Biochemist: The binder covers a mostly helical surface of an ArsR family transcriptional regulator from Candidatus Thorarchaeota, along with a strand and loops near its N-terminus.

The target sequence is: MVIVGRWKVDSDTSDEPVYELIQLMSSLNDTRRAILLALAHIYPRSVSGVQLSRLIGYSGKSRSLYRGVISHLKENEMIQIDQLTPKLYAIRINNEHPLLTILVDLCKVHGKLSRKMYLKALEEE

The starting binder, a nanobody, is: QLQLVESGGGLVQAGGSMRLSCAASRNIDSRYMGWHRQAPGKQRELVAKILVSEPTYIDSVKGRFTISRDNTKNTVYLQMNSLKVEDTAVYYCYALDVVDGTEYWGQGTQVTVSS

Computed backbone of the complex, before any changes:
């Protein structure tokens, strides 16, 4: 869905990237949205796949479906994955993505409480 | 469920000032926040909105109205200065979640500007 009805501003194209971000996020399922939101809040920090699954509450669900979600996000250049060792990944939101950088900025300016809670959860391992 | 509750409306003389507040029941981190208004017999119109830090206003209120947000209090404000009779309307707080597209409305607060 491209248009957010009551939010439209007359002839104002400066909001076009925001509307595109809303469309992108709305096209994703809940798991993908939760992953991107968590990663946006903790940017520039990277996390392992296990840490990320815990941050979004994916415990007790299929590992193969989770790997498929991560692969989809990587293939669409929404996340960056650095392989640190043969068995260890570091996952981070792709802040060079023209739309996801808006989400990162939003979280940076307004999401300080949520960021604090995410970071605390990572440290309590 | 995000709930929005407006306050601060009332009667004011033309040329006066008034500050509206909108208290949100949950954090507003990932939300476009805004104010709309509806005058008697007219359609509801956007007045002001803010996402990150740069507000946007309709032309008729630029220079007179200021939107701001305080996310530590989950509150959005509309400072209205140099009020005119044509600003008389019910003012609604509005939120749009940029992650899932969900829209939220307050119940409205009446602003009446008398000459």
């Amino acid at each position: 869905m491209v248009i957010v009805g009551r939010w439209k501003v007359d002839s104002d194209t400066s909001d076009e990237p925001v509307y595109e971000l809303i469309q992108l996020m709305s096209s994703l399922n809940d798991t993908r949205r939760a992953i991107l939101l968590a990663l946006a809040h903790i940017y520039p920090r990277s996390v392992s796949g296990v840490q990320l699954s815990r941050l979004i509450g994916y415990s007790g669900k299929s590992r193969s479906l989770y790997r498929g979600v991560i692969s989809h996000l990587k293939e669409n250049e929404m996340i960056q994955i650095d392989q640190l060792t043969p068995k260890l990944y570091a996952i981070r939101i792709n802040n060079e993505h023209p739309l996801l950088t808006i989400l990162v900025d939003l979280c940076k300016v307004h999401g300080k409480l949520s960021r604090k809670m995410y970071l605390k959860a990572l440290e309590e391992e | 469920q995000l709930q929005l509750v407006e306050s601060g409306g009332g009667l004011v003389q033309a040329g006066g000032s008034m500050r509206l507040s909108c208290a949100a029941s949950r954090n507003i981190d990932s939300r476009y926040m805004g104010w709309h208004r509806q005058a008697p017999g007219k359609q509801r119109e956007l007045v002001a909105k803010i996402l990150v830090s740069e507000p946007t206003y309709i032309d008729s209120v630029k220079g007179r109205f200021t939107i701001s947000r305080d996310n530590t209090k989950n509150t959005v404000y509309l400072q209205m200065n140099s009020l005119k009779v044509e600003d008389t309307a019910v003012y609604y707080c509005y939120a749009l979640d940029v992650v899932d597209g969900t829209e939220y409305w307050g119940q409205g607060t009446q602003v009446t500007v008398s000459s």

Structural biologist: Numbering runs sequentially along each chain, not by an antibody scheme. All the structures and binding effects here come from computation, with nothing measured.

Biochemist: Take Lys49Met/Leu51Lys in CDR2. Lys49 makes a salt bridge with target Asp15, and Leu51 rests on target Val18 and Leu106. What's the predicted effect on binding?

Structural biologist: Negative, and no reliable pose emerges. Losing a charge pair could hurt, as could placing a charge against nonpolar residues, but this mutant doesn't separate them.

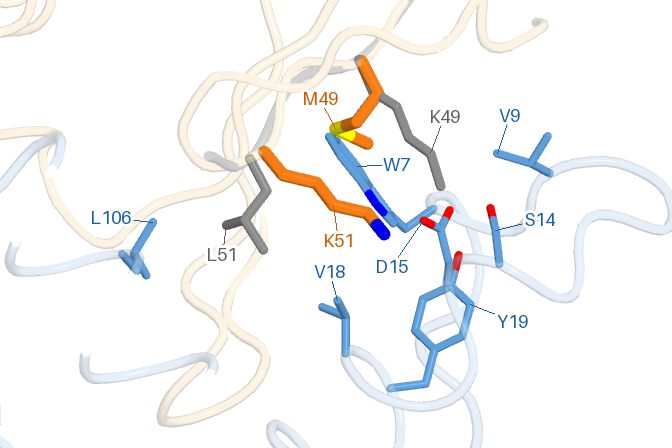
Lys49Met/Leu51Lys overlaid on the earlier pose near target Asp15, Val18 and Leu106, with old side chains gray, new ones orange and target residues blue. In every panel, a dashed line is a polar contact in that particular model; only those that persist from model to model count as bonds in the text.

Biochemist: Binder Val52 touches target Leu106 and Val109, and its backbone hydrogen-bonds to target His110. Is Val52Leu better, worse or a tie?

Structural biologist: Worse, by prediction. The mutant can't be placed with confidence, so contacts don't explain why.

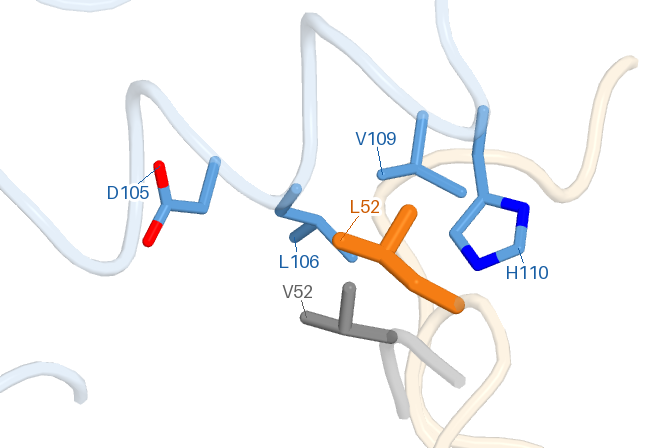
Val52Leu overlaid on the earlier pose near target Leu106, Val109 and His110.

Biochemist: In CDR1, Asp29 hydrogen-bonds to target Ser114; in CDR3, Leu96 lies against target Trp7 and Ile22. Is Asp29Arg/Leu96Phe harmful or helpful?

Structural biologist: Harmful, the prediction suggests, with the pose uncertain. Either the charge reversal or the bulky ring might be responsible.

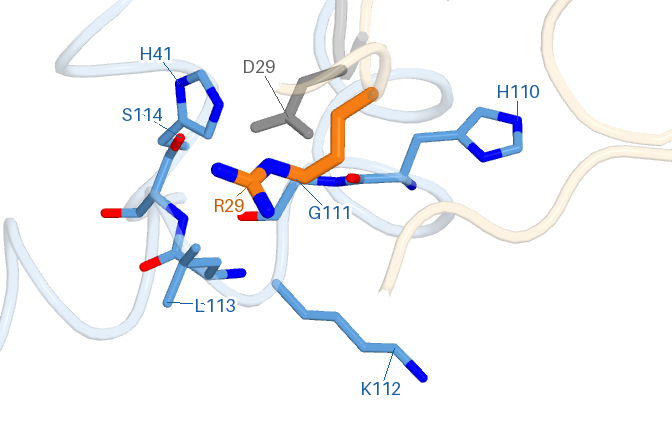
Asp29Arg overlaid on the earlier pose near target His110 and Ser114.

Biochemist: Binder Asn27 grazes target Ser114, Asp29's hydrogen-bond partner. Does Asn27Tyr/Asp29Thr strengthen, weaken or preserve binding?

Structural biologist: Weakens, by this estimate. Threonine may fail to keep that bond, but there's no dependable pose, and the tyrosine could also matter.

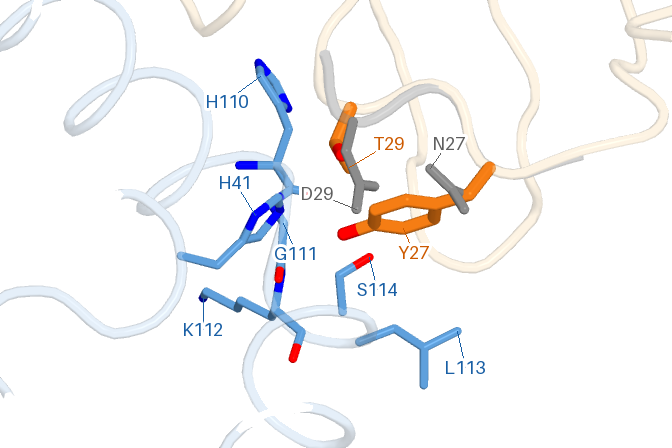
Asn27Tyr/Asp29Thr overlaid on the earlier pose near target His110 and Ser114.

Biochemist: How would you classify Leu51Phe, which replaces the leucine on target Val18 and Leu106?

Structural biologist: As predicted to reduce affinity, with no clear placement. Phenylalanine is nonpolar too, so I suspect shape matters here.

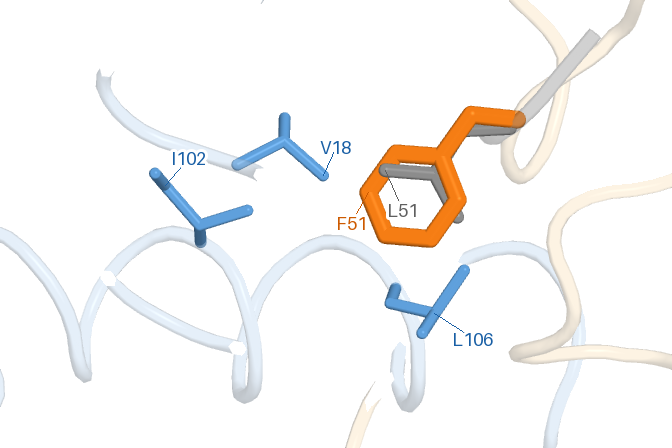
Leu51Phe overlaid on the earlier pose near target Val18 and Leu106.

Biochemist: Suppose Gly34Met goes into CDR1, where the glycine just brushes target Trp7. What happens to binding?

Structural biologist: It's expected to improve greatly, and this mutant replaces the start as the running best. Met34 itself only grazes target Tyr19. However, binder Tyr32 gains contact with that tyrosine and binder Val98 with target Leu21 and Leu106, while binder Tyr32, Lys49 and Tyr94 lose their packing against target Trp7. Methionine may act indirectly, settling the loops toward the target's helices.

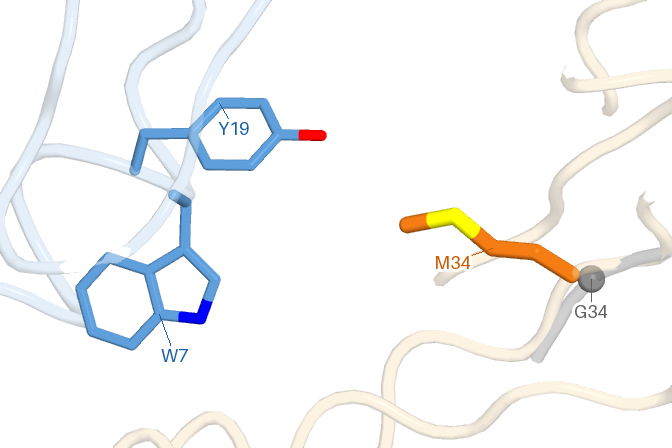
Gly34Met with target Trp7 and Tyr19.

Biochemist: Binder Ser30 lightly touches target Leu37 and Leu106, and Val52 sits on target Leu106 and Val109. With Met34 kept, what's the effect of Ser30Leu/Val52Leu?

Structural biologist: Positive, as computed, so both edits carry forward. Both leucines rest on target Leu106, and Leu52 retains target Val109. Binder Val99 gains a backbone hydrogen bond with target Ser26, though some packing at target His110 and Gly111 goes. Val52Leu alone ranks worse in the starting design, so Leu30 may supply the gain by covering nonpolar surface, or Leu52 may suit its changed surroundings.

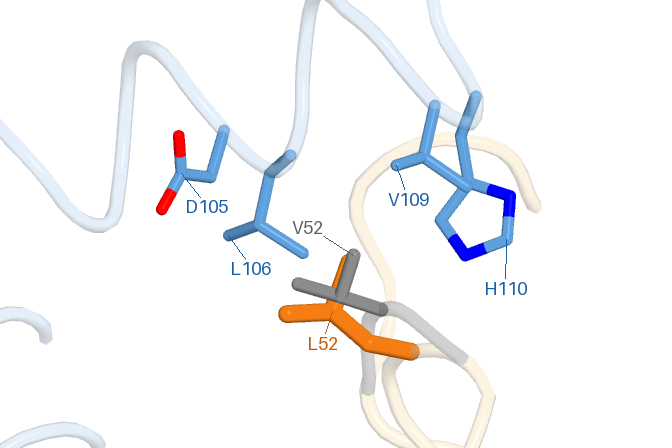
Val52Leu with target Asp105, Leu106 and Val109.

Biochemist: Binder Asp29 now leans on target His110, and Leu96 on target Trp7, Tyr19 and Ile22. Is Asp29Glu/Leu96Gln better, worse or a tie?

Structural biologist: Far worse, by prediction. Glu29 keeps its contact and hydrogen-bonds to target Ser114, but Gln96 retains only target Ile22. A polar amide in that hydrophobic cluster is the likelier cause, though it isn't isolated.

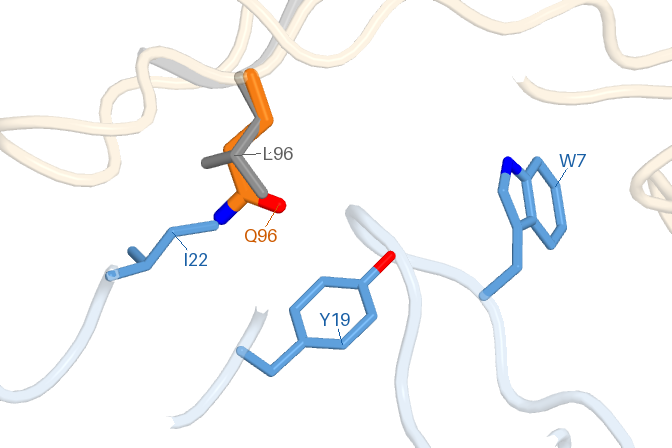
Leu96Gln with target Trp7, Tyr19 and Ile22.

Biochemist: Glu54 in CDR2 has no consistent target contact, and Asp100 in CDR3 skims target Ser26 and Arg33. Is Glu54Asn/Asp100Thr harmful or helpful?

Structural biologist: Helpful, apparently, in the model, and both join the running best. Asn54 still has no steady partner and Thr100 only skims target Ser26, so contacts don't explain it. Shedding two negative charges might contribute.

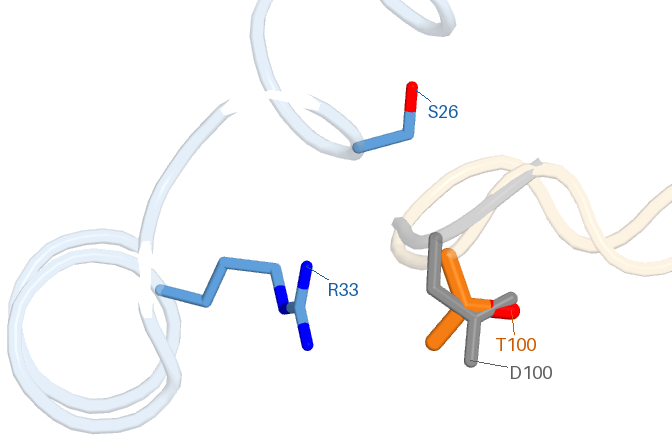
Asp100Thr with target Ser26 and Arg33.

Biochemist: Tyr94 in CDR3 now hardly reaches target Trp7. What's your best estimate for binding with Tyr94Gly?

Structural biologist: It's predicted to weaken sharply. Gly94's contact is just as marginal, but others shift. Binder Met34, His36 and Leu46 pick up target Trp7, Arg6 and Val9 respectively, while binder Thr56 loses target Thr13 and binder Gly101 loses its hydrogen bond to target Arg6. The ring probably braces the binder's own structure.

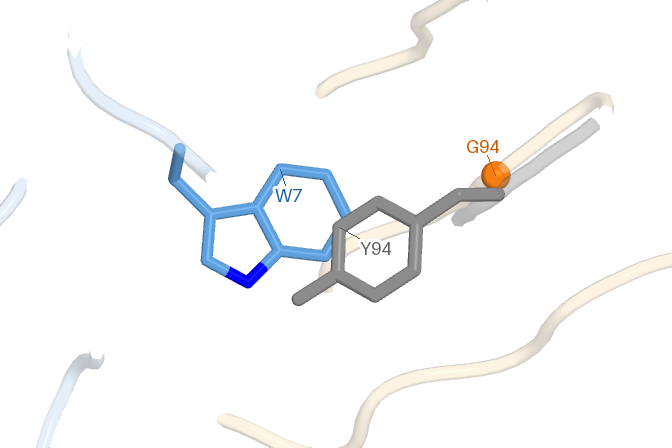
Tyr94Gly with target Trp7.

Biochemist: Binder Met34 grazes target Tyr19, and Gly101 bonds through its backbone to target Arg6. Is Met34Tyr/Gly101Gln affinity-enhancing, affinity-reducing or neutral?

Structural biologist: Strongly affinity-reducing, as modelled, with no trustworthy pose. A rigid ring may not fit where methionine does, or CDR3 may need backbone angles that favor glycine.

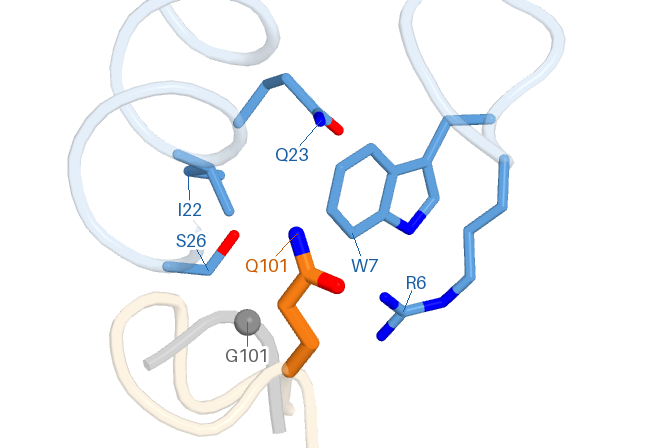
Gly101Gln overlaid on the earlier pose near target Arg6 and Trp7.

Biochemist: Suppose the binder takes Leu51Tyr/Gly101Gln, changing that glycine and the leucine on target Val18 and Leu106. What happens?

Structural biologist: Binding is expected to weaken greatly, and the pose is unresolved. Crowding at binder position 51 would fit the phenylalanine result, but losing the glycine could also explain it.

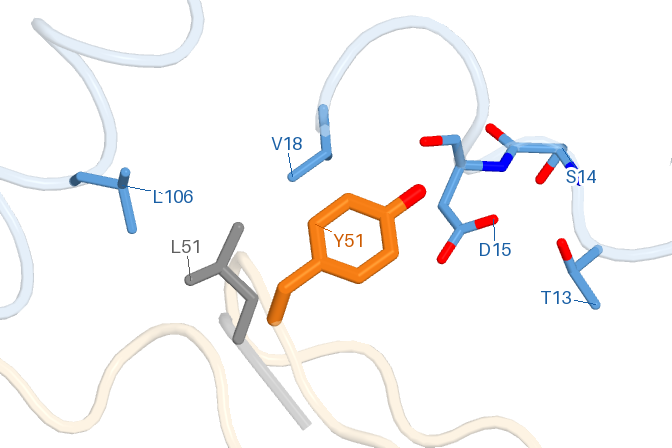
Leu51Tyr overlaid on the earlier pose near target Asp15, Val18 and Leu106.

Biochemist: And the effect of Leu51Phe/Gly101Asn, starting from those same contacts?

Structural biologist: Strongly negative, by prediction. The binder adopts a different pose, with Phe51 against target Glu20 and Leu99, and Asn101 without a lasting contact. That suggests the original arrangement accommodates this pair poorly.

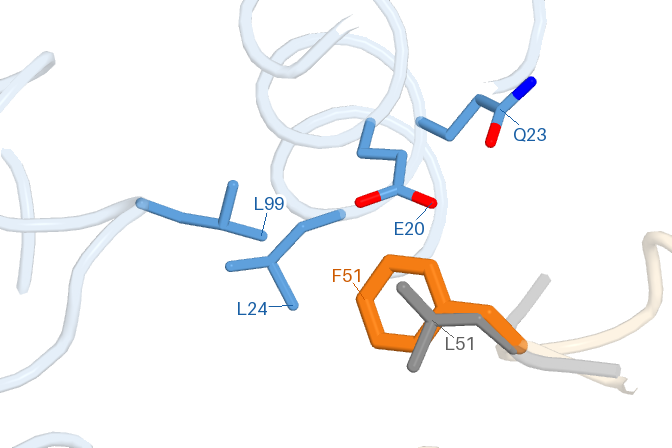
Leu51Phe near target Glu20 and Leu99, with the old binder overlaid on the mutant's pose.

Biochemist: Binder Tyr32 hydrogen-bonds to target Asp15 and contacts target Val18 and Tyr19. Val99 meets target Arg33 and Leu37, besides its backbone bond. How would you tag Tyr32His/Val99Trp?

Structural biologist: Much worse, as computed, with no convincing placement. Histidine may be too short for the hydrogen bond, or tryptophan too large for the valine's site.

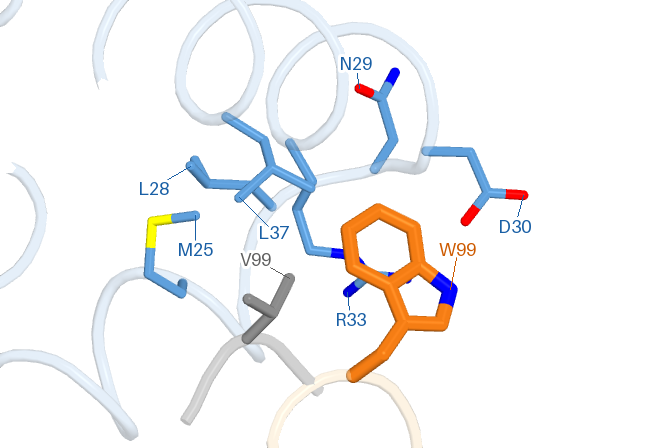
Val99Trp overlaid on the earlier pose near target Met25, Arg33 and Leu37.

Biochemist: Leu96Ile/Val99Ile changes that valine and the leucine on target Trp7, Tyr19 and Ile22. Harmful or helpful?

Structural biologist: Neither, apparently: predicted binding is about the same, so the running best stands. Ile96 loses target Tyr19, while Ile99 keeps the valine's contacts and adds target Met25. Both conservative edits may be tolerated, or their effects may cancel.

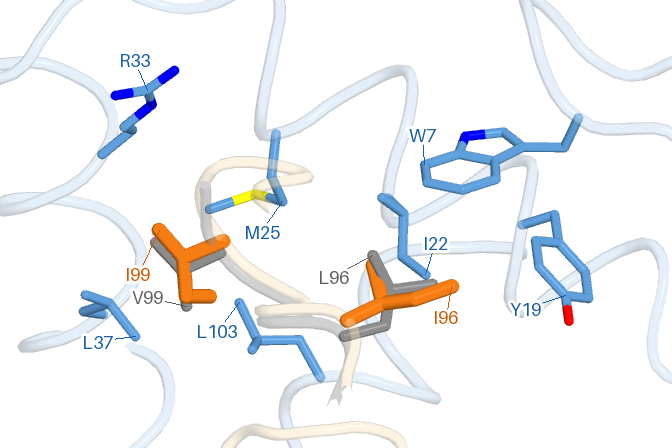
Leu96Ile/Val99Ile with target Trp7, Tyr19, Ile22, Met25, Arg33 and Leu37.

Biochemist: Binder Met34 brushes target Tyr19, and Thr56 in CDR2 rests on target Thr13. Does Met34Gly/Thr56Ser strengthen, weaken or preserve binding?

Structural biologist: Weakens it greatly, by this prediction, leaving the pose uncertain. Undoing Gly34Met is the likely reason, given its large effect alone, though losing threonine's methyl may add to it.

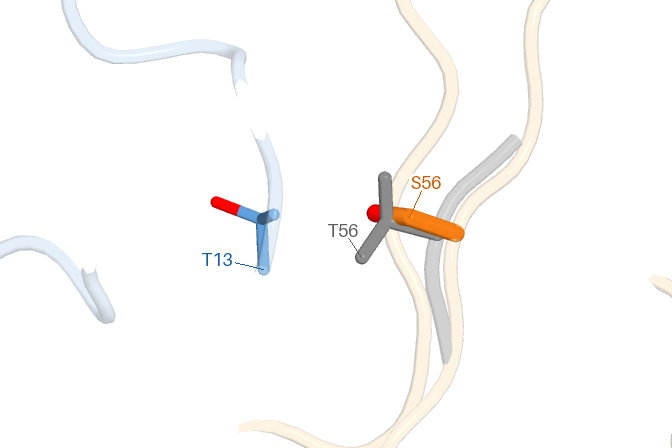
Thr56Ser overlaid on the earlier pose near target Thr13.

Biochemist: Which design ranks highest overall?

Structural biologist: The one carrying Ser30Leu/Gly34Met/Val52Leu/Glu54Asn/Asp100Thr, which is predicted to bind far better than the start.

Its sequence is: QLQLVESGGGLVQAGGSMRLSCAASRNIDLRYMMWHRQAPGKQRELVAKILLSNPTYIDSVKGRFTISRDNTKNTVYLQMNSLKVEDTAVYYCYALDVVTGTEYWGQGTQVTVSS

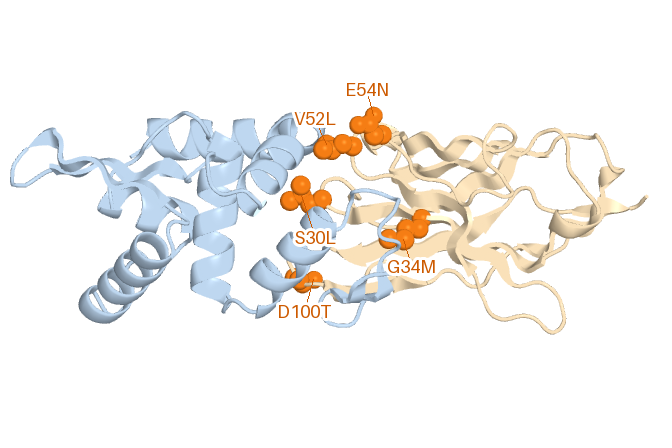
The final complex, with the target pale blue, the binder pale orange and side chains that differ from the start as orange spheres.

Biochemist: So what does this target want from a binder?

Structural biologist: The predictions favor medium-sized aliphatic side chains over its nonpolar surface. Binder Leu30, Leu51, Leu52 and Val98 gather around target Leu106, binder Leu96 covers target Trp7, Tyr19 and Ile22, and binder Val99 meets target Arg33 and Leu37. Polar contacts complete the modelled interface: binder Tyr32 and Lys49 engage target Asp15, binder Glu103 and the Gly101 backbone hold target Arg6, and framework residues Arg69 and Asn71 meet target His110.

They also favor methionine at binder position 34 and tyrosine at 94, probably as internal support, and the neutral pair at 54 and 100. They disfavor an aromatic ring at 51 and glycine at 34 or 94. Mutants that put polar residues at 51 or 96, put rings at 96 or 99, or replace Asp29, Tyr32, Lys49 or Gly101 also rank lower, but those edits come paired with others, so their individual costs are uncertain.